# Antibody Fv variants against antitoxin HicB

The target was antitoxin HicB from Peptoniphilaceae.

Target sequence: MKYLKHNGYIGDINFSEEDNLYYGKIQGIYAIVAYDGKNLEELKEDFKEAIKSYEEDFETEKAIKSFDDALVV

Starting Fv: VH: EVQLVQSGAEVKKPGSSVKVSCKASGYTFRDHAISWVRQAPGQGLEWMGEISPKSGRTYYAQKFQGRVTITADESTSTAYMELSSLRSEDTAVYYCARAYKYPLFNLEYWGQGTLVTVSS VL: NFMLTQPHSVSESPGKTVTISCTRSSGDMNPNQVQWYQQRPGSAPTTVIYRGNKRPSGVPDRFSGSIDSSSNSASLTISGLKTEDEADYYCQSVDQSLSSLVFGGGTKLTVL

Here is the predicted structure of the unmutated complex.
Amino acid sequence: MKYLKHNGYIGDINFSEEDNLYYGKIQGIYAIVAYDGKNLEELKEDFKEAIKSYEEDFETEKAIKSFDDALVV
Amino acid sequence: EVQLVQSGAEVKKPGSSVKVSCKASGYTFRDHAISWVRQAPGQGLEWMGEISPKSGRTYYAQKFQGRVTITADESTSTAYMELSSLRSEDTAVYYCARAYKYPLFNLEYWGQGTLVTVSS
Amino acid sequence: NFMLTQPHSVSESPGKTVTISCTRSSGDMNPNQVQWYQQRPGSAPTTVIYRGNKRPSGVPDRFSGSIDSSSNSASLTISGLKTEDEADYYCQSVDQSLSSLVFGGGTKLTVL
């Protein structure tokens, strides 16, 4: 399974054939912070924007999951 | 400045479908999710589902899975909720609400509501 | 999957303080996912508290929210009650496993 990593956060990567889009959620945080995109590049940009929004509004909690499979963006 | 303007009241027969629209203005439509919430007469709020207009990704409450379809048209800044196989207990006011993009399911601004009456 | 339990009704006199509880039946009450909505008769709901204890612009500071982790509950407190505060109040949380929004049953506040 592949993961995204940015600023110490880890998020998963999924593909919906029904909706023809990529999607995921930030791992290891209290809130449901989801991101999506029509392709991987849009997914990565949405992931980064979601992290920026979370950090502006929340006491920051870093992702704790291993990133051995993570795609650093 | 943010406004959500819903379509007008409807009277429907059992077994039919209804499609309620929610036109958004005052913000960049694709940057925020839209939730649908209903309220039967004298009852509480009941969440139906939510859509992210940018991607079209949807979330549905289990109770409505298979009967509700939520869509969005970015070019017209309009979200839609369609409920099929209507029954009398579907008589309710249907609200759209703008949700935060991050995190999900945080409702900010509400539409005025659309009364759907299901009667024989 | 969980329930949010609120008292069916509460009442109090103008100028006094009322607290409306919202207890989550399973899983932790996460403050970042708790909202409170006010619905006056005949009107759409409006948000009075978001993310557990924050007020939207225009909401008076006599409205406050709190979380009690030991009882797994959220509370809406309204001080200096006014007659216009008479409304139904709904709490909200999120079911992370189902990715769904959950409302409490609602509380009718009467200002006598």

All structures and binding outcomes here are model predictions, and experiments might show something different.

## The light chain loops and CDR-H2

Step 1 was heavy K54R + light R51K + light Q96K (numbering runs sequentially along each chain). Heavy Lys54 had formed a salt bridge with target Asp46, and light Arg51 with target Asp57, while light Gln96 hydrogen-bonded to the backbone of target Tyr30. The variant was predicted to perform worse than the starting baseline. It had no reliable pose, so the cause was unclear, though lysine may be a poor substitute for glutamine's amide, which both donates and accepts hydrogen bonds.

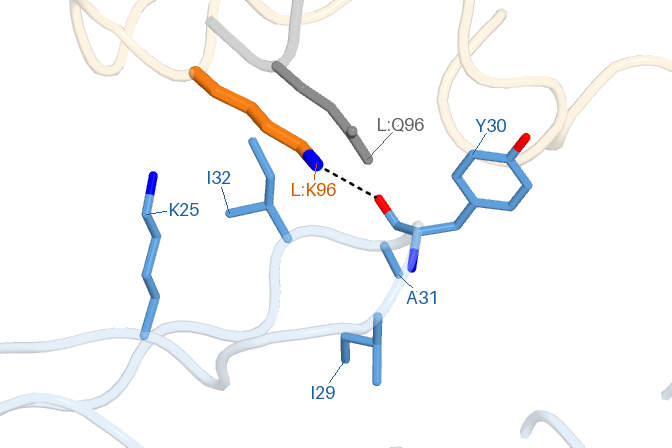
Light Q96K near target Lys25, Tyr30 and Ile32, with the old side chain gray, the new one orange and target residues blue. In every panel, a dashed line is a polar contact in that particular model; the description keeps to bonds found in a majority of the models.

Step 2 was heavy S55N + light N30L. Heavy Ser55 had hydrogen-bonded to target Asp36, and light Asn30 to the backbone of target Tyr30. The modelled interaction was weakened. The complex could not be placed with confidence, but either site may prefer a compact polar side chain.

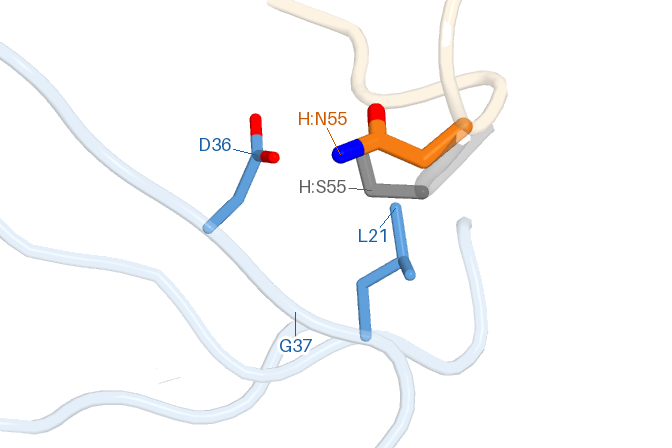
Heavy S55N with target Leu21, Asp36 and Gly37.

Step 3 was heavy R57I + light V94F. Heavy Arg57 had lain against target Leu21 and Tyr23, and light Val94 against target Ile32. The computed verdict was reduced binding. Without a dependable structure, I can only suggest that isoleucine lacked arginine's reach or that phenylalanine was too bulky.

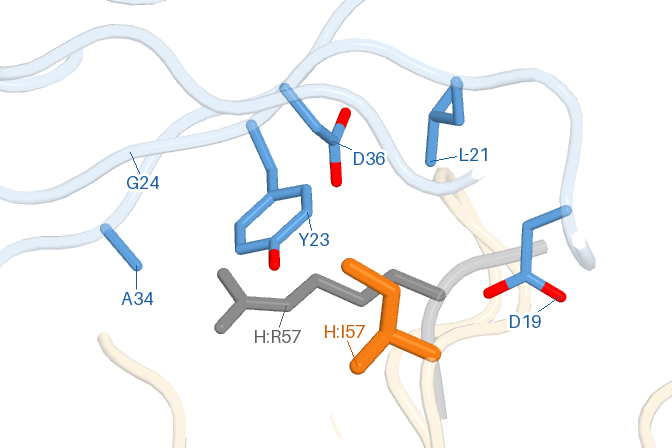
Heavy R57I with target Asp19, Leu21 and Tyr23.

Step 4 was heavy S52I + light S99N. The serines had only grazed target Asp36 and Lys25, respectively. Predicted affinity far exceeded the baseline's, and both mutations were carried forward. Heavy Ile52 remained marginal, but light Asn99 hydrogen-bonded to target Lys25, and light Gln96 gained bonds to the target backbone at Ile29 and Ala31. Better anchoring of CDR-L3 is the likely explanation, although neither mutation was tested alone.

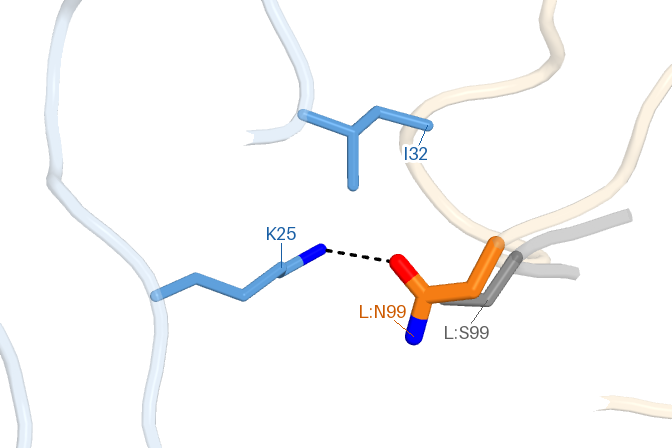
Light S99N with target Lys25 and Ile32.

Step 5 was heavy R57F + light Q96I. Heavy Arg57 had covered target Leu21 and Tyr23, while light Gln96 made those backbone bonds. This variant was predicted to perform far worse than the baseline. Heavy Phe57 kept arginine's neighbors and added target Asp19. Light Ile96 touched target Tyr30, Ala31 and Ile32, but its side chain could not hydrogen-bond, suggesting that nonpolar contact was no replacement for the amide.

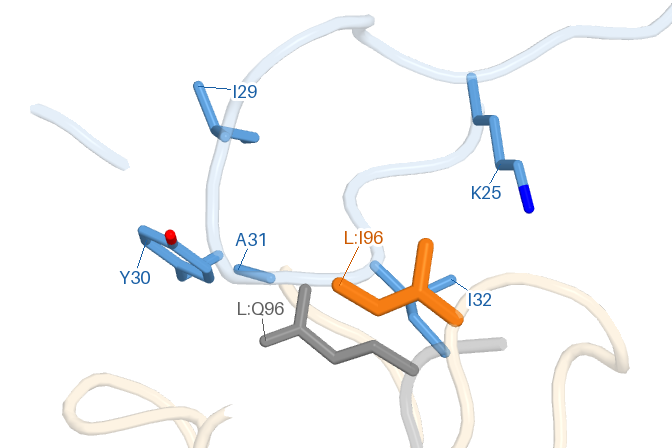
Light Q96I with target Lys25 and Ile29 through Ile32.

## CDR-H3 and the surrounding contacts

Step 6 was heavy Y100L + light N30S. Heavy Tyr100 had made no lasting contact, and light Asn30 had touched target Tyr30 and bonded to its backbone. The modelled interaction was strengthened, making this the baseline. Light Ser30 kept those contacts, heavy Leu100 stayed off the target, and heavy Arg57 gained a salt bridge with target Asp19. Contacts at the mutated sites did not explain the gain, which may have been indirect.

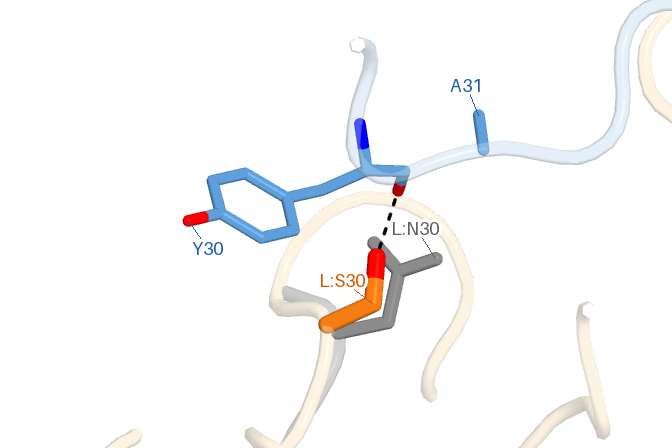
Light N30S with target Tyr30 and Ala31.

Step 7 was heavy G56K + heavy Y102T + light S30R. Heavy Gly56 had brushed target Asp19, and light Ser30 had held target Tyr30. Heavy Tyr102 had spanned target Val33 and the helix residues Asp46, Glu49, Ala50 and Ser53. The computed verdict was sharply reduced binding. No trustworthy pose emerged; losing tyrosine's broad surface is a plausible cause, but the other mutations could have contributed.

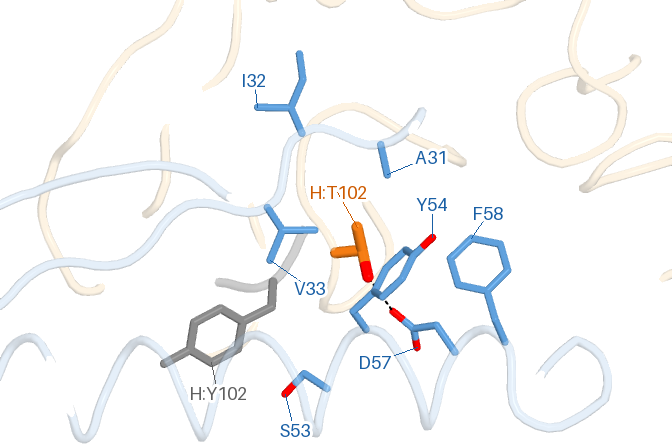
Heavy Y102T with target Val33, Ser53, Tyr54 and Phe58.

Step 8 was light R51K + light V94I. Light Arg51 had engaged the charge and backbone of target Asp57 and touched Phe58, while light Val94 met target Ile32. Predicted affinity roughly equaled the baseline's, and neither mutation was kept. Light Lys51 retained the salt bridge but lost the backbone bond and target Phe58. Light Ile94 added target Ala31, and light Asp28 replaced light Ser30 against target Tyr30. These small changes may have balanced out.

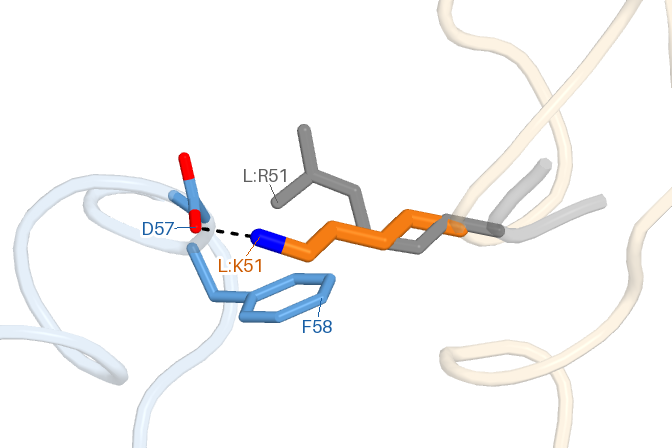
Light R51K with target Asp57 and Phe58.

Step 9 was heavy Y102N + heavy L104Y. Heavy Tyr102 had lain along the target helix, hydrogen-bonding to Asp46, and heavy Leu104 had touched target Ile32 and Ala34, pairing backbones with the former. The variant was predicted to perform far worse than the baseline. In a shifted pose, heavy Tyr104 kept leucine's contacts, whereas heavy Asn102 lost the helix and bonded to the backbone of target Ala34. That points toward the missing ring at heavy position 102.

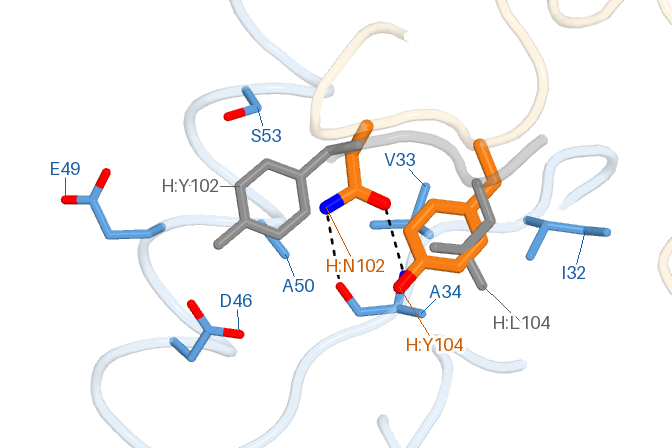
Heavy Y102N + heavy L104Y with target Ile32, Ala34, Asp46, Glu49 and Ser53.

Step 10 was heavy P103V + light Q33L. Heavy Pro103 had skimmed target Ala31 through Val33, and light Gln33 had touched target Ala31 and bonded to the Ile32 backbone. The modelled interaction was weakened. Heavy Val103 reached target Phe58 and light Leu33 met target Tyr30, but the Fv moved, and heavy Lys54 replaced heavy Lys101 at target Asp46. Proline's rigidity may have been holding CDR-H3 in position.

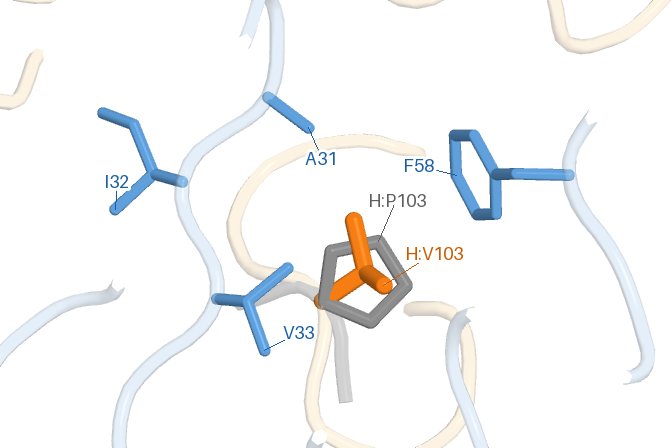
Heavy P103V with target Ala31, Ile32, Val33 and Phe58.

Step 11 was heavy P103V + light S30N + light Q96E. Heavy Pro103 had made only glancing contact, while light Ser30 and Gln96 bonded to the target backbone across Ile29 to Ala31. The computed verdict was greatly reduced binding. The pose moved again, and light Glu96 kept only its contact with target Ile32. Glutamate cannot donate hydrogen bonds to backbone carbonyls, which probably compounded the loss of proline.

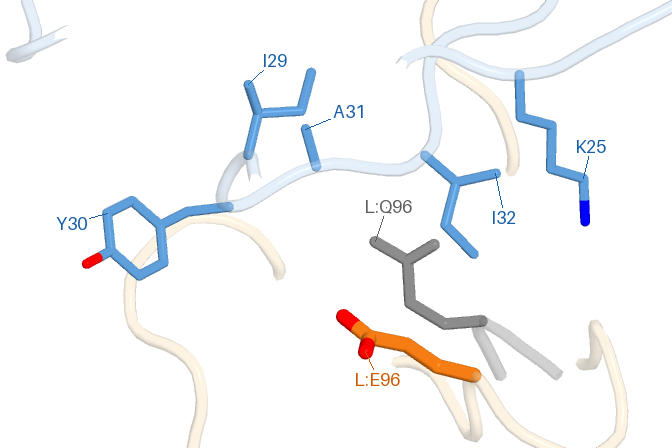
Light Q96E with target Lys25 and Ile29 through Ile32.

## Around the target's aspartates

Step 12 was heavy T58Y + heavy K101E. Heavy Thr58 had hydrogen-bonded to target Asp19, and heavy Lys101 had paired with target Asp46. Predicted affinity trailed the baseline's by a wide margin. There was no reliable pose to inspect, but repulsion between the new glutamate and target Asp46 is a reasonable suspect.

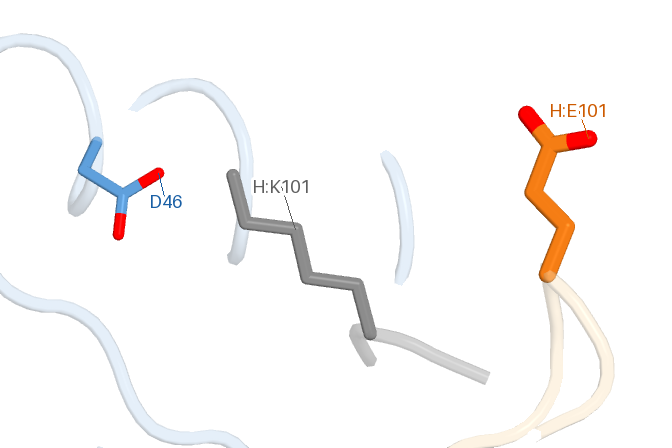
Heavy K101E, overlaid on the earlier design's pose, with target Asp46.

Step 13 was heavy S55D + light R51T. Heavy Ser55 had bonded to target Asp36, and light Arg51 had held target Asp57 and Phe58. The variant was predicted to perform far worse than the baseline. Its placement was uncertain. Both mutations made the binder more negative opposite an aspartate, so either could have hurt.

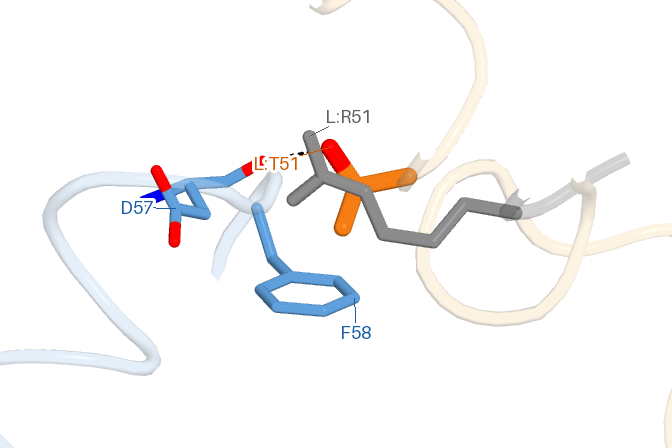
Light R51T with target Asp57 and Phe58.

Step 14 was heavy S55Y + heavy P103R. Heavy Ser55 had bonded to target Asp36, and heavy Pro103 had sat lightly by target Ala31 through Val33. The modelled interaction was greatly weakened. Heavy Tyr55 spread over target Leu21 and Asp36 through Lys38 and bonded to Glu42, while heavy Arg103 paired with target Asp57. However, the pose shifted and heavy Lys101 lost target Asp46. The larger side chains apparently made their contacts at the expense of the existing fit.

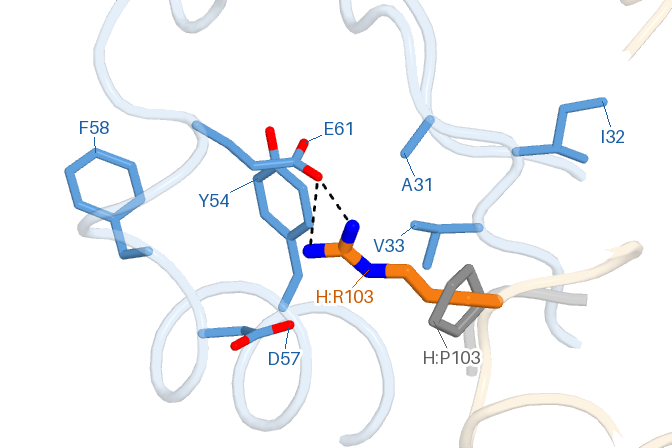
Heavy P103R with target Tyr54, Asp57 and Phe58.

Step 15 was heavy K101R + light P31A + light Q33T. Heavy Lys101 had paired with target Asp46, light Pro31 had no stable contact, and light Gln33 had engaged target Ala31 and Ile32. The computed verdict was improved binding, and the mutations were kept. Heavy Arg101 bridged target Asp36 and Asp46 and bonded to the Ala34 backbone. Light Thr33 touched target Tyr30, while light Ala31 stayed clear. Arginine's broad guanidinium group plausibly helped, though its effect was not isolated.

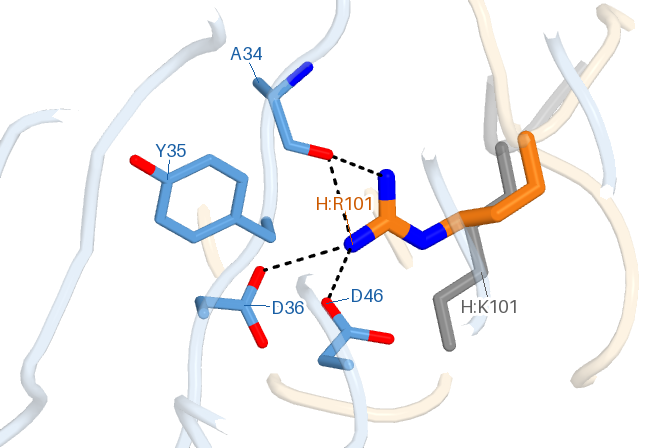
Heavy K101R with target Ala34, Asp36 and Asp46.

## The whole interface

The best design came from step 15 and was predicted to bind far better than the start, with a confidently modelled interface. It carried heavy S52I + Y100L + K101R and light N30S + P31A + Q33T + S99N.

Final Fv: VH: EVQLVQSGAEVKKPGSSVKVSCKASGYTFRDHAISWVRQAPGQGLEWMGEIIPKSGRTYYAQKFQGRVTITADESTSTAYMELSSLRSEDTAVYYCARALRYPLFNLEYWGQGTLVTVSS VL: NFMLTQPHSVSESPGKTVTISCTRSSGDMSANTVQWYQQRPGSAPTTVIYRGNKRPSGVPDRFSGSIDSSSNSASLTISGLKTEDEADYYCQSVDQSLNSLVFGGGTKLTVL

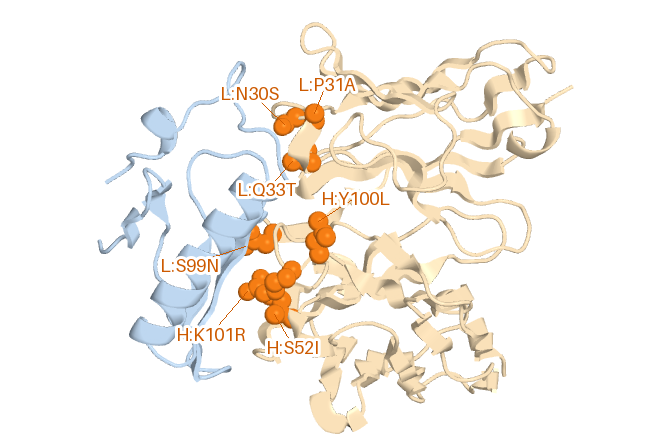
The final complex, with the target pale blue, the binder pale orange and side chains that differ from the start as orange spheres.

Since mutations always came in groups, these preferences are inferred. In heavy CDR-H3, the predictions favored Arg101 between the target's aspartates, Tyr102 along its helix, a rigid Pro103, and hydrophobic Leu104 and Phe105 against target Ile32. In heavy CDR-H2, they favored a small Ser55 at target Asp36 and a long, positive Arg57 by target Asp19.

On the light chain, they favored amides at 96 and 99 for the target backbone and target Lys25, a small polar residue at 30, a modest aliphatic one at 94, and a positive charge at 51. They argued against acidic residues facing the target's aspartates, removing hydrogen-bond donors at light 96, and bulky replacements that add contacts while displacing the Fv.